# Shaping a minibinder against a TlpA family reductase

The target is a TlpA family protein disulfide reductase from Chitinophagaceae: MRFILSVLFLLGSFISLGQKPSFSKPSINLDIDSLFEARKKEAIGKPFPVFKATNETEKINNEILKGKVVLINFWFEGCPPCMAEMDALNELYQRLKNNKDFEFISFTMDQADAIKRVRQKFKLQFKVFHLKDEECNRLNQAFGYPTSIVLDRSGKITYLVSGGATDKDKAREFILTKLLSEITKVL

The starting binder is a 68-residue miniprotein: MRILLLKFYYDGKLVYIVAKEDKDGFWSYFFFKDEEEARALFLFFIKSNGLTPDDEEVYYIEEYYRDR

Predicted complex (target, then binder):
Amino acid sequence: MRFILSVLFLLGSFISLGQKPSFSKPSINLDIDSLFEARKKEAIGKPFPVFKATNETEKINNEILKGKVVLINFWFEGCPPCMAEMDALNELYQRLKNNKDFEFISFTMDQADAIKRVRQKFKLQFKVFHLKDEECNRLNQAFGYPTSIVLDRSGKITYLVSGGATDKDKAREFILTKLLSEITKVL
Amino acid sequence: MRILLLKFYYDGKLVYIVAKEDKDGFWSYFFFKDEEEARALFLFFIKSNGLTPDDEEVYYIEEYYRDR
């Protein structure tokens, strides 16, 4: 229920307190794209939520990330736009991996077998951590998948993009131009 | 703009995805274990875009997966 309440709470939704909107069909002049843009704007400048995560080789949390510009990506194997981004995300990582002030981590609710399949398929070089679905949804700000978030050295969000192209060439263009630019702005 | 509700069988359980395409052609995928939560978001996206469940921009997709 948290994901739905979070989205609907931001809109002043009728779902809280037992009201059912299905009983009427009011004319609603909402633009969901504008709502998502407003929510992204509200997130900018805020600290990334407190977290900790562990994979087979390391532990990571907000304190460990301090002092670094961080790219955080949320994905799962059954997400077509997530998969369309992987080659480009890997290339982005290869371009930045030797900068000691840069970190790239990714979160997925997928289990070890799916993580292994995706890592092998795309030869991923960036870090992957499993988190429970609820925790992924909390950290991705209820923006769904894919979501990419850029943190500055103090752990504040400087850029957030929700969604992605299913076309690999469009995904690559966005990742290696817009996303890369937003990272290098704060490096 | 397209809005999808995907219902599929994964590892012995039904799971649900709500997906939407934004004005730039970007797709966001929202994963749910609970059908009522998925349907609530799905209807919210439909209504907030001035659509009804019968509009051609709204897709209902049922797929089955065997255990992988």

The binder's third strand lies across the site, with backbone hydrogen bonds from W27 to target G164 and from Y29 to target Y145. The binder's helix covers a hydrophobic patch that includes target F3, I4, V7, L11, I32 and F36.

Every structure here is a model, and every effect on binding is a prediction from scoring such models, with nothing measured. Each mutant is compared with the parent, the best design up to that point. Residues belong to the binder unless assigned to the target.

## The tail, third strand and helix

What does Y65H do, at a tail position with no steady hold on the target? It is predicted to be harmless, and the parent stays. Histidine finds no partner either, and F44's loss of contact with target V7 seems to matter little.

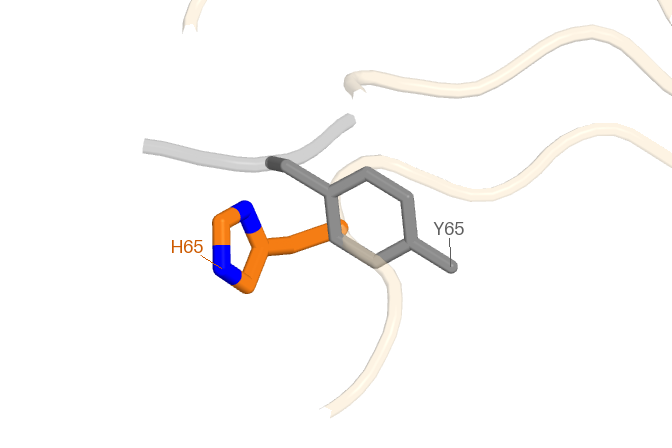
Y65H, with no target residue near enough to draw; close-ups show old side chains in gray, new ones in orange and target residues in blue. These views use one predicted model apiece and draw its polar contacts as dashes; some don't hold up in repeat predictions, and the text doesn't count them.

How about F26Y+W27V+K47D+R68N? F26 rests on target G163, G164, A165 and F174, and W27 on target T166, while K47 and R68 have no lasting contacts. The mutant is computed to be strongly unfavorable. It has no reliable pose, so the strand edits are suspects only because of where they sit.

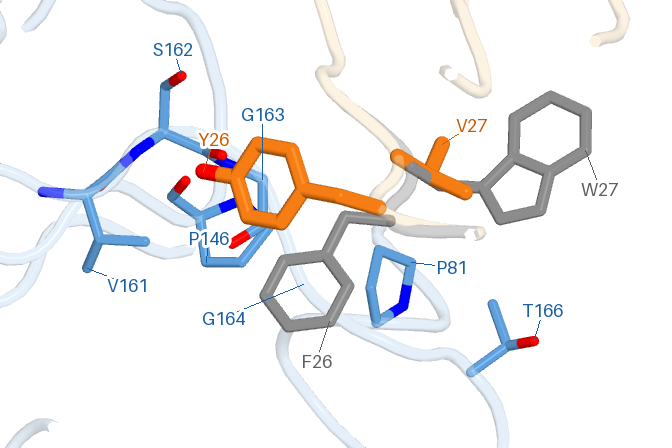
F26Y and W27V, placed on the parent's pose beside target P81, G163, G164 and T166.

What follows from F31L+E37D+A40S+F45Y? F31 touches target M109, E37 hydrogen-bonds to the backbone of target M1, E37 and A40 meet target I4, and F45 covers target I32 and F36. By the score, the mutant is far inferior. The binder shifts, L31 meets target F76, D37 and S40 lose contact, and Y45 keeps only target I32. A more polar helix face probably suits this greasy patch poorly.

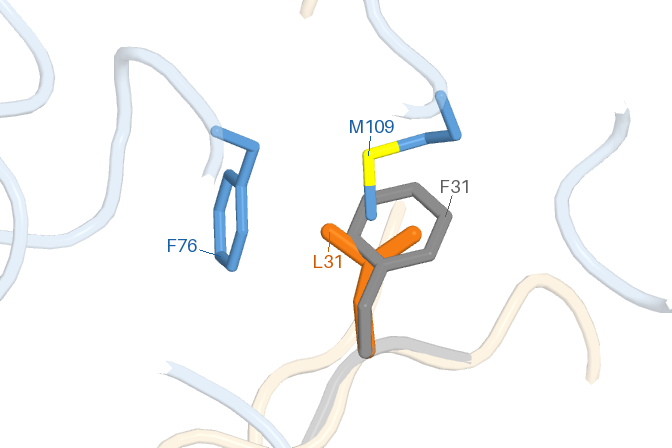
F31L near target F76 and M109, with the parent overlaid on the mutant's pose.

What if F26L+E37R replaces the ring against target F174 and the acid beside target M1? This is predicted to be very harmful, and no dependable pose emerges. Lost aromatic packing or a positive charge near the target's amino terminus could each be responsible.

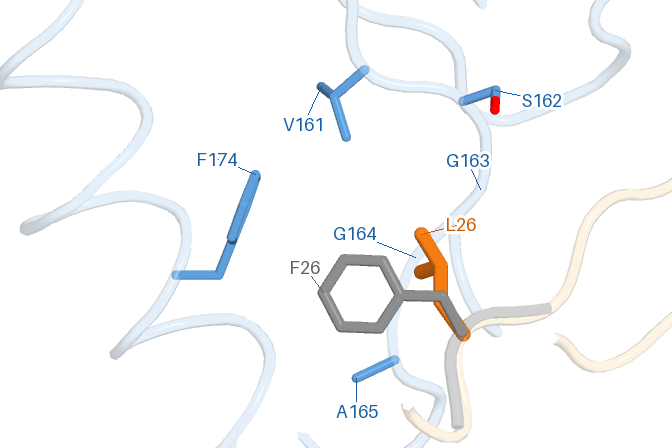
F26L, placed on the parent's pose near target G163, G164, A165 and F174.

How does F26Y+E37Y+S48D+R68G fare, altering those same positions, S48 against target L30, and the free R68? It is far inferior by the score. The binder docks differently, with Y26 on target K170, Y37 on target N137, and D48 and G68 unengaged. The original arrangement apparently cannot accommodate this combination.

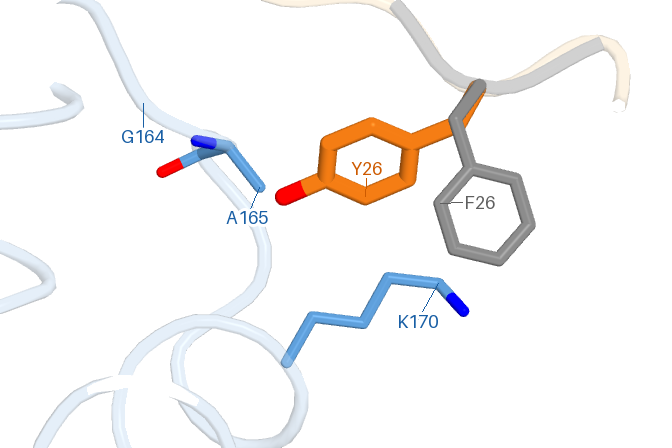
F26Y with target G164, A165 and K170, the parent overlaid on the mutant's pose.

What about Y29W+F32Y+A38E+A40P? Y29 lies on target F76, C79, P80 and P81, F32 on target F3 and I4, and A40 on target I4; A38 has no partner. The set is computed to be highly unfavorable. W29 preserves the tyrosine's contacts, but the pose moves and Y32, P40 and E37 all let go, with E38 still free. Proline may distort the helix, and new hydrogen bonds to target D110 and G163 do not compensate.

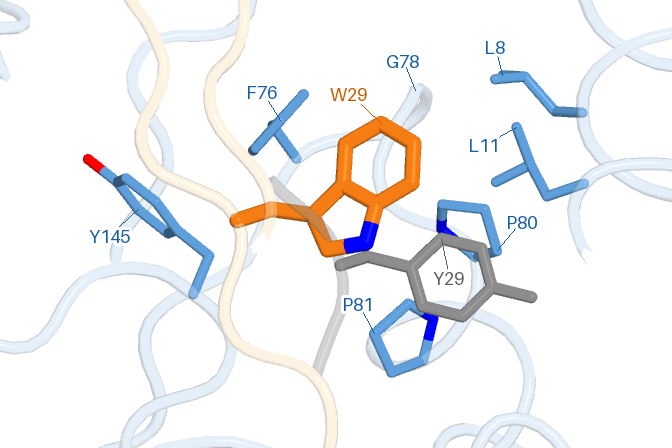
Y29W among target F76, G78, P80, P81 and Y145.

Where does E37L+F44I+K47M+R68Y lead? Besides E37's hydrogen bond, it changes F44, which spans target V7, L11 and I32, and two unengaged positions. The predicted harm is large, and the model cannot place the binder with confidence. Isoleucine may be too short to replace the ring, though that edit is not isolated.

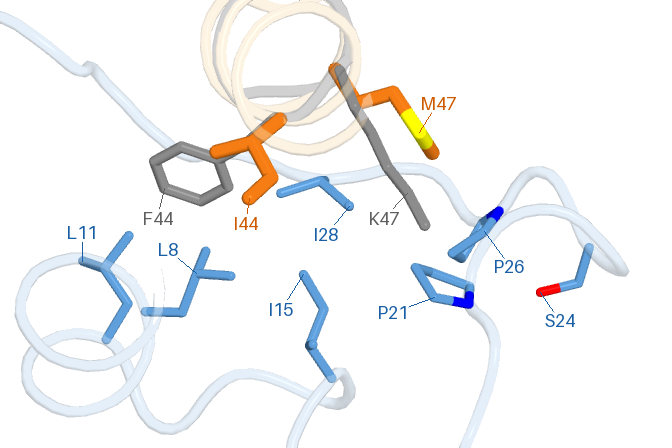
F44I and K47M, placed on the parent's pose near target L8, L11 and I15.

What does W27V do alone, where tryptophan pairs with target G164 and leans on target T166? The score finds it far inferior. Valine only grazes target G164, the backbone bond disappears, and the shifted binder loses contacts with target M1 and F3. In this parent, the large ring seems to steady the strand.

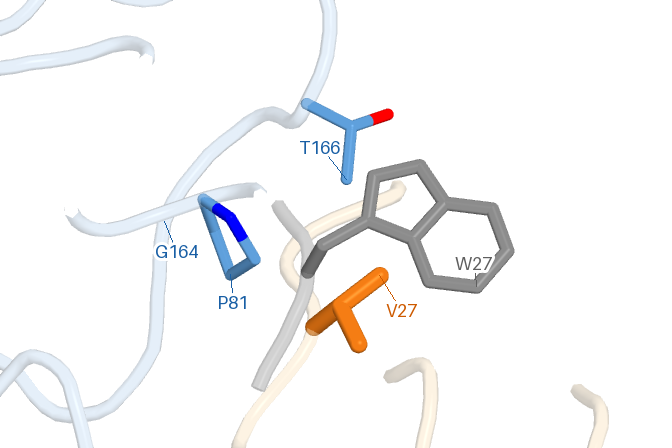
W27V beside target P81, G164 and T166.

## The loops and their neighboring strands

What happens with D11H, in a loop position lacking steady contact? It is computed to be favorable and becomes the parent. H11 brushes target E77, D110, A114 and R117, and as the pose adjusts, Y10 settles onto target F76 and G78, hydrogen-bonding to the latter's backbone. Removing a negative charge near two target acids plausibly lets the loop approach.

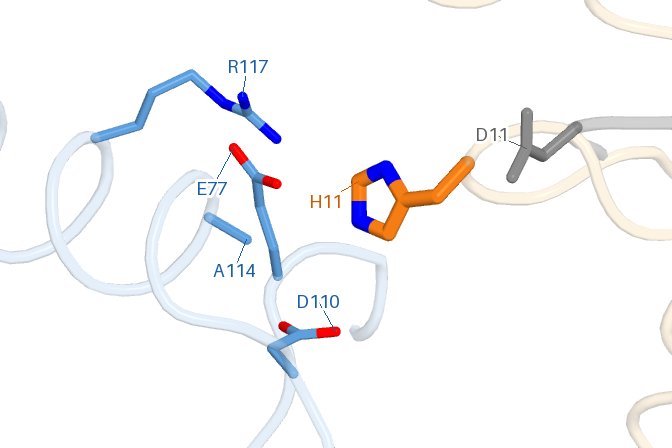
D11H near target E77, D110, A114 and R117, with the parent overlaid on the mutant's pose.

How does this parent respond to W27V+R68N, at the strand position beside target G164 and the unengaged last residue? The pair is predicted to be severely harmful, leaving no trustworthy pose. Given the single mutant, valine is the likelier cause.

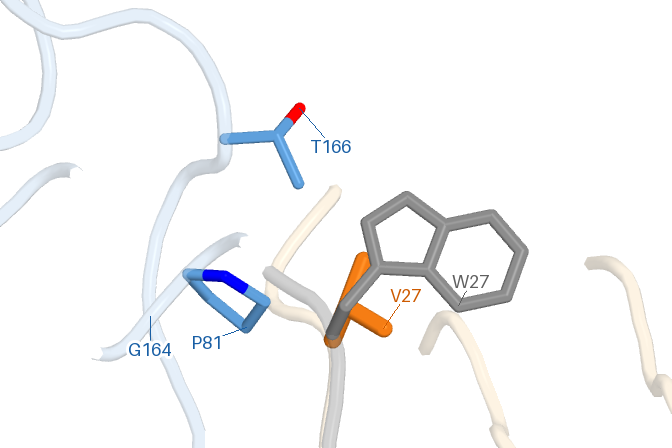
W27V, placed on the parent's pose by target P81, G164 and T166.

And K20L+S28T+D67P+R68N? K20 touches target I32 and forms a salt bridge with target D33, S28 skims target F143, Y145, S162 and G163, and the tail residues are free. This mutant is superior by the score and is carried forward. In a shifted pose, L20 keeps target I32 without the salt bridge, T28 presses on target G144 and G163, P67 meets target R117, and N68 grazes target K121. Threonine may brace the strand and proline stiffen the tail, but the credit is shared.

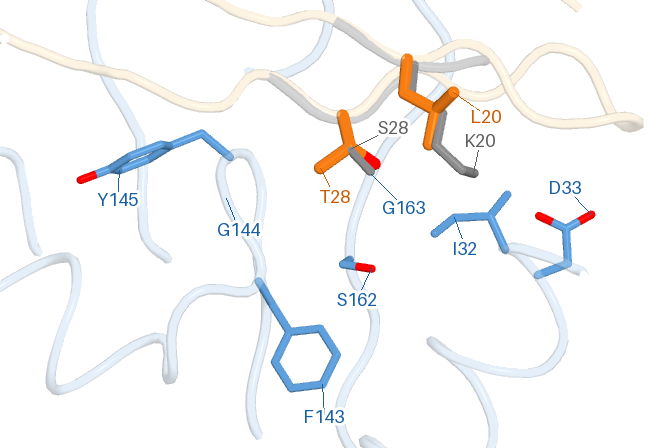
S28T and K20L with target I32, D33, G144 and G163.

What is the effect of Y65E, now that tyrosine lies on target G78 and hydrogen-bonds to the backbone of target E77? It is computed to be about neutral, and the parent stays. Glutamate makes no lasting contact, while K23 gains one with target D33, which might offset the loss.

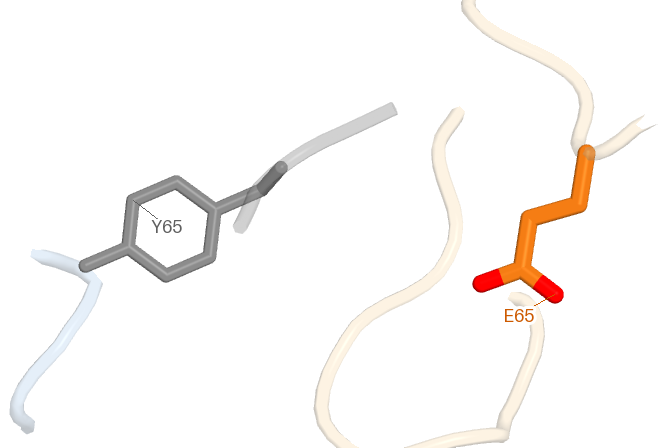
Y65E, with the parent overlaid on the mutant's pose and no target residue within drawing range.

What of D22P, at a second-strand residue that only just reaches target D33? It is computed to be strongly unfavorable, with no credible pose. So faint a contact cannot explain this; proline, which lacks a backbone NH, probably disrupts the binder's own sheet.

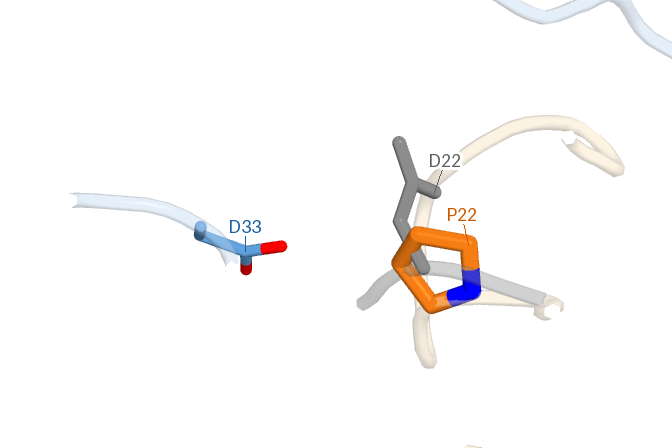
D22P, placed on the parent's pose next to target D33.

## The helix end, central strand and tail

Does S48I matter, where serine lightly touches target L30, D31 and I32? It is predicted to be harmless but brings no gain, and is left behind. Isoleucine nestles against target D31, I32 and L35, so extra packing here seems to add little.

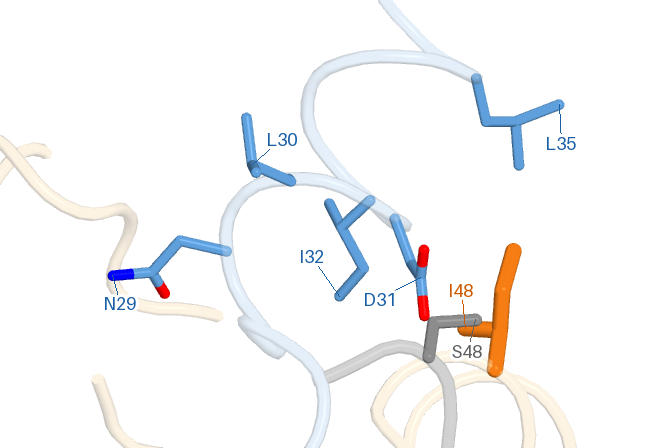
S48I beside target L30, D31, I32 and L35.

What comes of W27V+F31Y? W27 now touches target P81 and T166 while pairing with target G164, and F31 rests on target F76, M109 and D133. The pair is predicted to be helpful and becomes the parent. Both new residues retain those contacts, though Y29 leaves target P81. The contacts do not explain the gain. Perhaps the edits inherited with T28, or Y31 itself, steady the strand enough to make tryptophan dispensable.

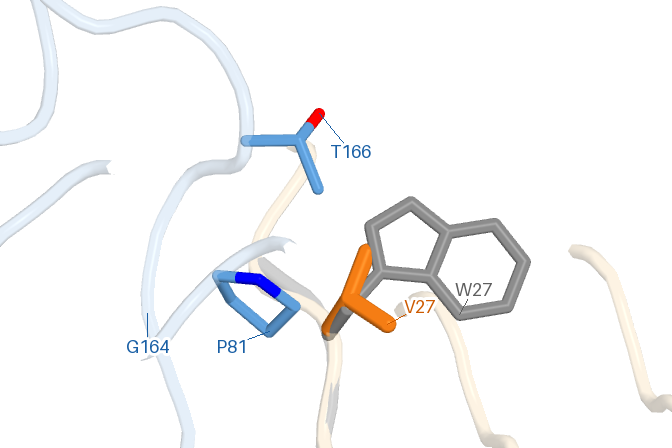
W27V against target P81, G164 and T166.

How does V27G+Y29R+F30Y+D34R play out? V27 and Y29 pair with the target's backbone, F30 sits on target F36, F143 and G144, and D34 is free. The score rates it far inferior. The binder docks another way: R29 pairs with target G164 instead of Y145, Y30 moves to target S162 and G163, and G27 and R34 make only glancing contact. Flexible glycine and the loss of Y29's ring probably unseat the strand.

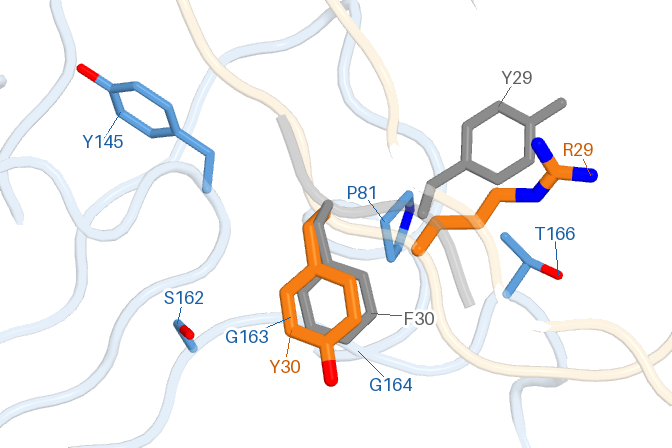
Y29R and F30Y near target Y145, S162, G163 and G164, with the parent overlaid on the mutant's pose.

What does Y65H do when tyrosine hydrogen-bonds to target E77 and lies against target E77 and G78? It is computed to be unfavorable and is not kept. Histidine loses contact, and F8, H11 and P67 release target G78, E77 and R117, despite gains at target F3 and I32. Tyrosine may support its neighbors in this parent, although it was replaceable in earlier ones.

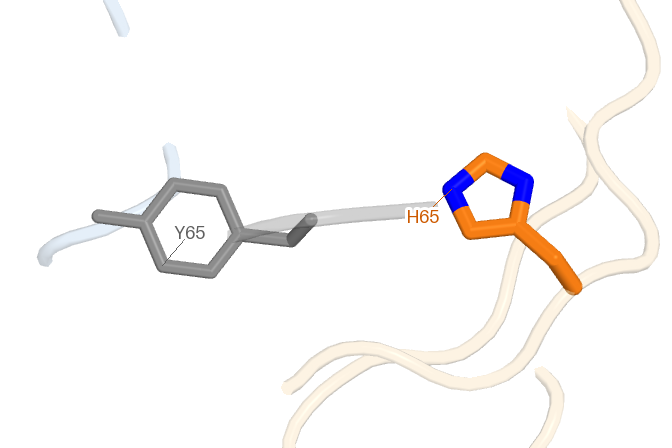
Y65H, with the parent overlaid on the mutant's pose and no target residue close enough to show.

## The whole interface

The best design carries D11H+K20L+W27V+S28T+F31Y+D67P+R68N. It is far superior to the start by the score, and its interface is confidently predicted.

Its sequence is: MRILLLKFYYHGKLVYIVALEDKDGFVTYFYFKDEEEARALFLFFIKSNGLTPDDEEVYYIEEYYRPN

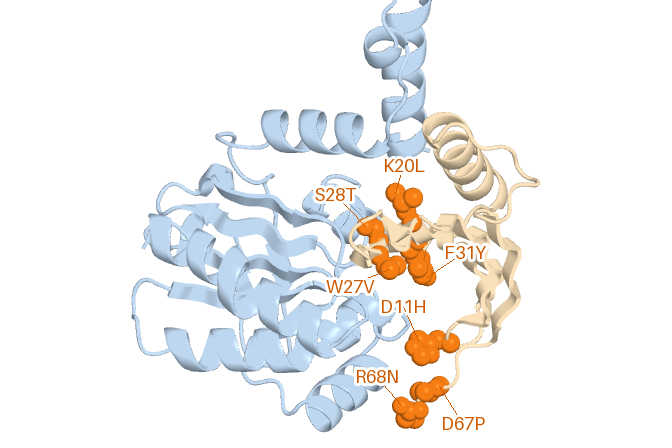
The final complex, with the target pale blue, the binder pale orange and side chains that differ from the start as orange spheres.

The predictions favor a strand that pairs with target G164 and Y145 through positions 27 and 29. Aromatic rings at 26 and 29 to 32 cover target F174, F76, F143, M109 and I4, with threonine at 28 against target G144 and G163. Valine serves at 27 only in the later setting, alongside T28 and Y31. On the helix, hydrophobic L41, F44 and F45 suit the patch from target F3 to F36, although these choices are never tested singly.

Around target E77 and G78, the models favor histidine over aspartate at 11, supported by tyrosines at 10 and 65. They argue against proline at 22 and against combined edits that strip rings from the strand or make the helix face more polar. Above all, each side chain's predicted value depends on the parent that carries it.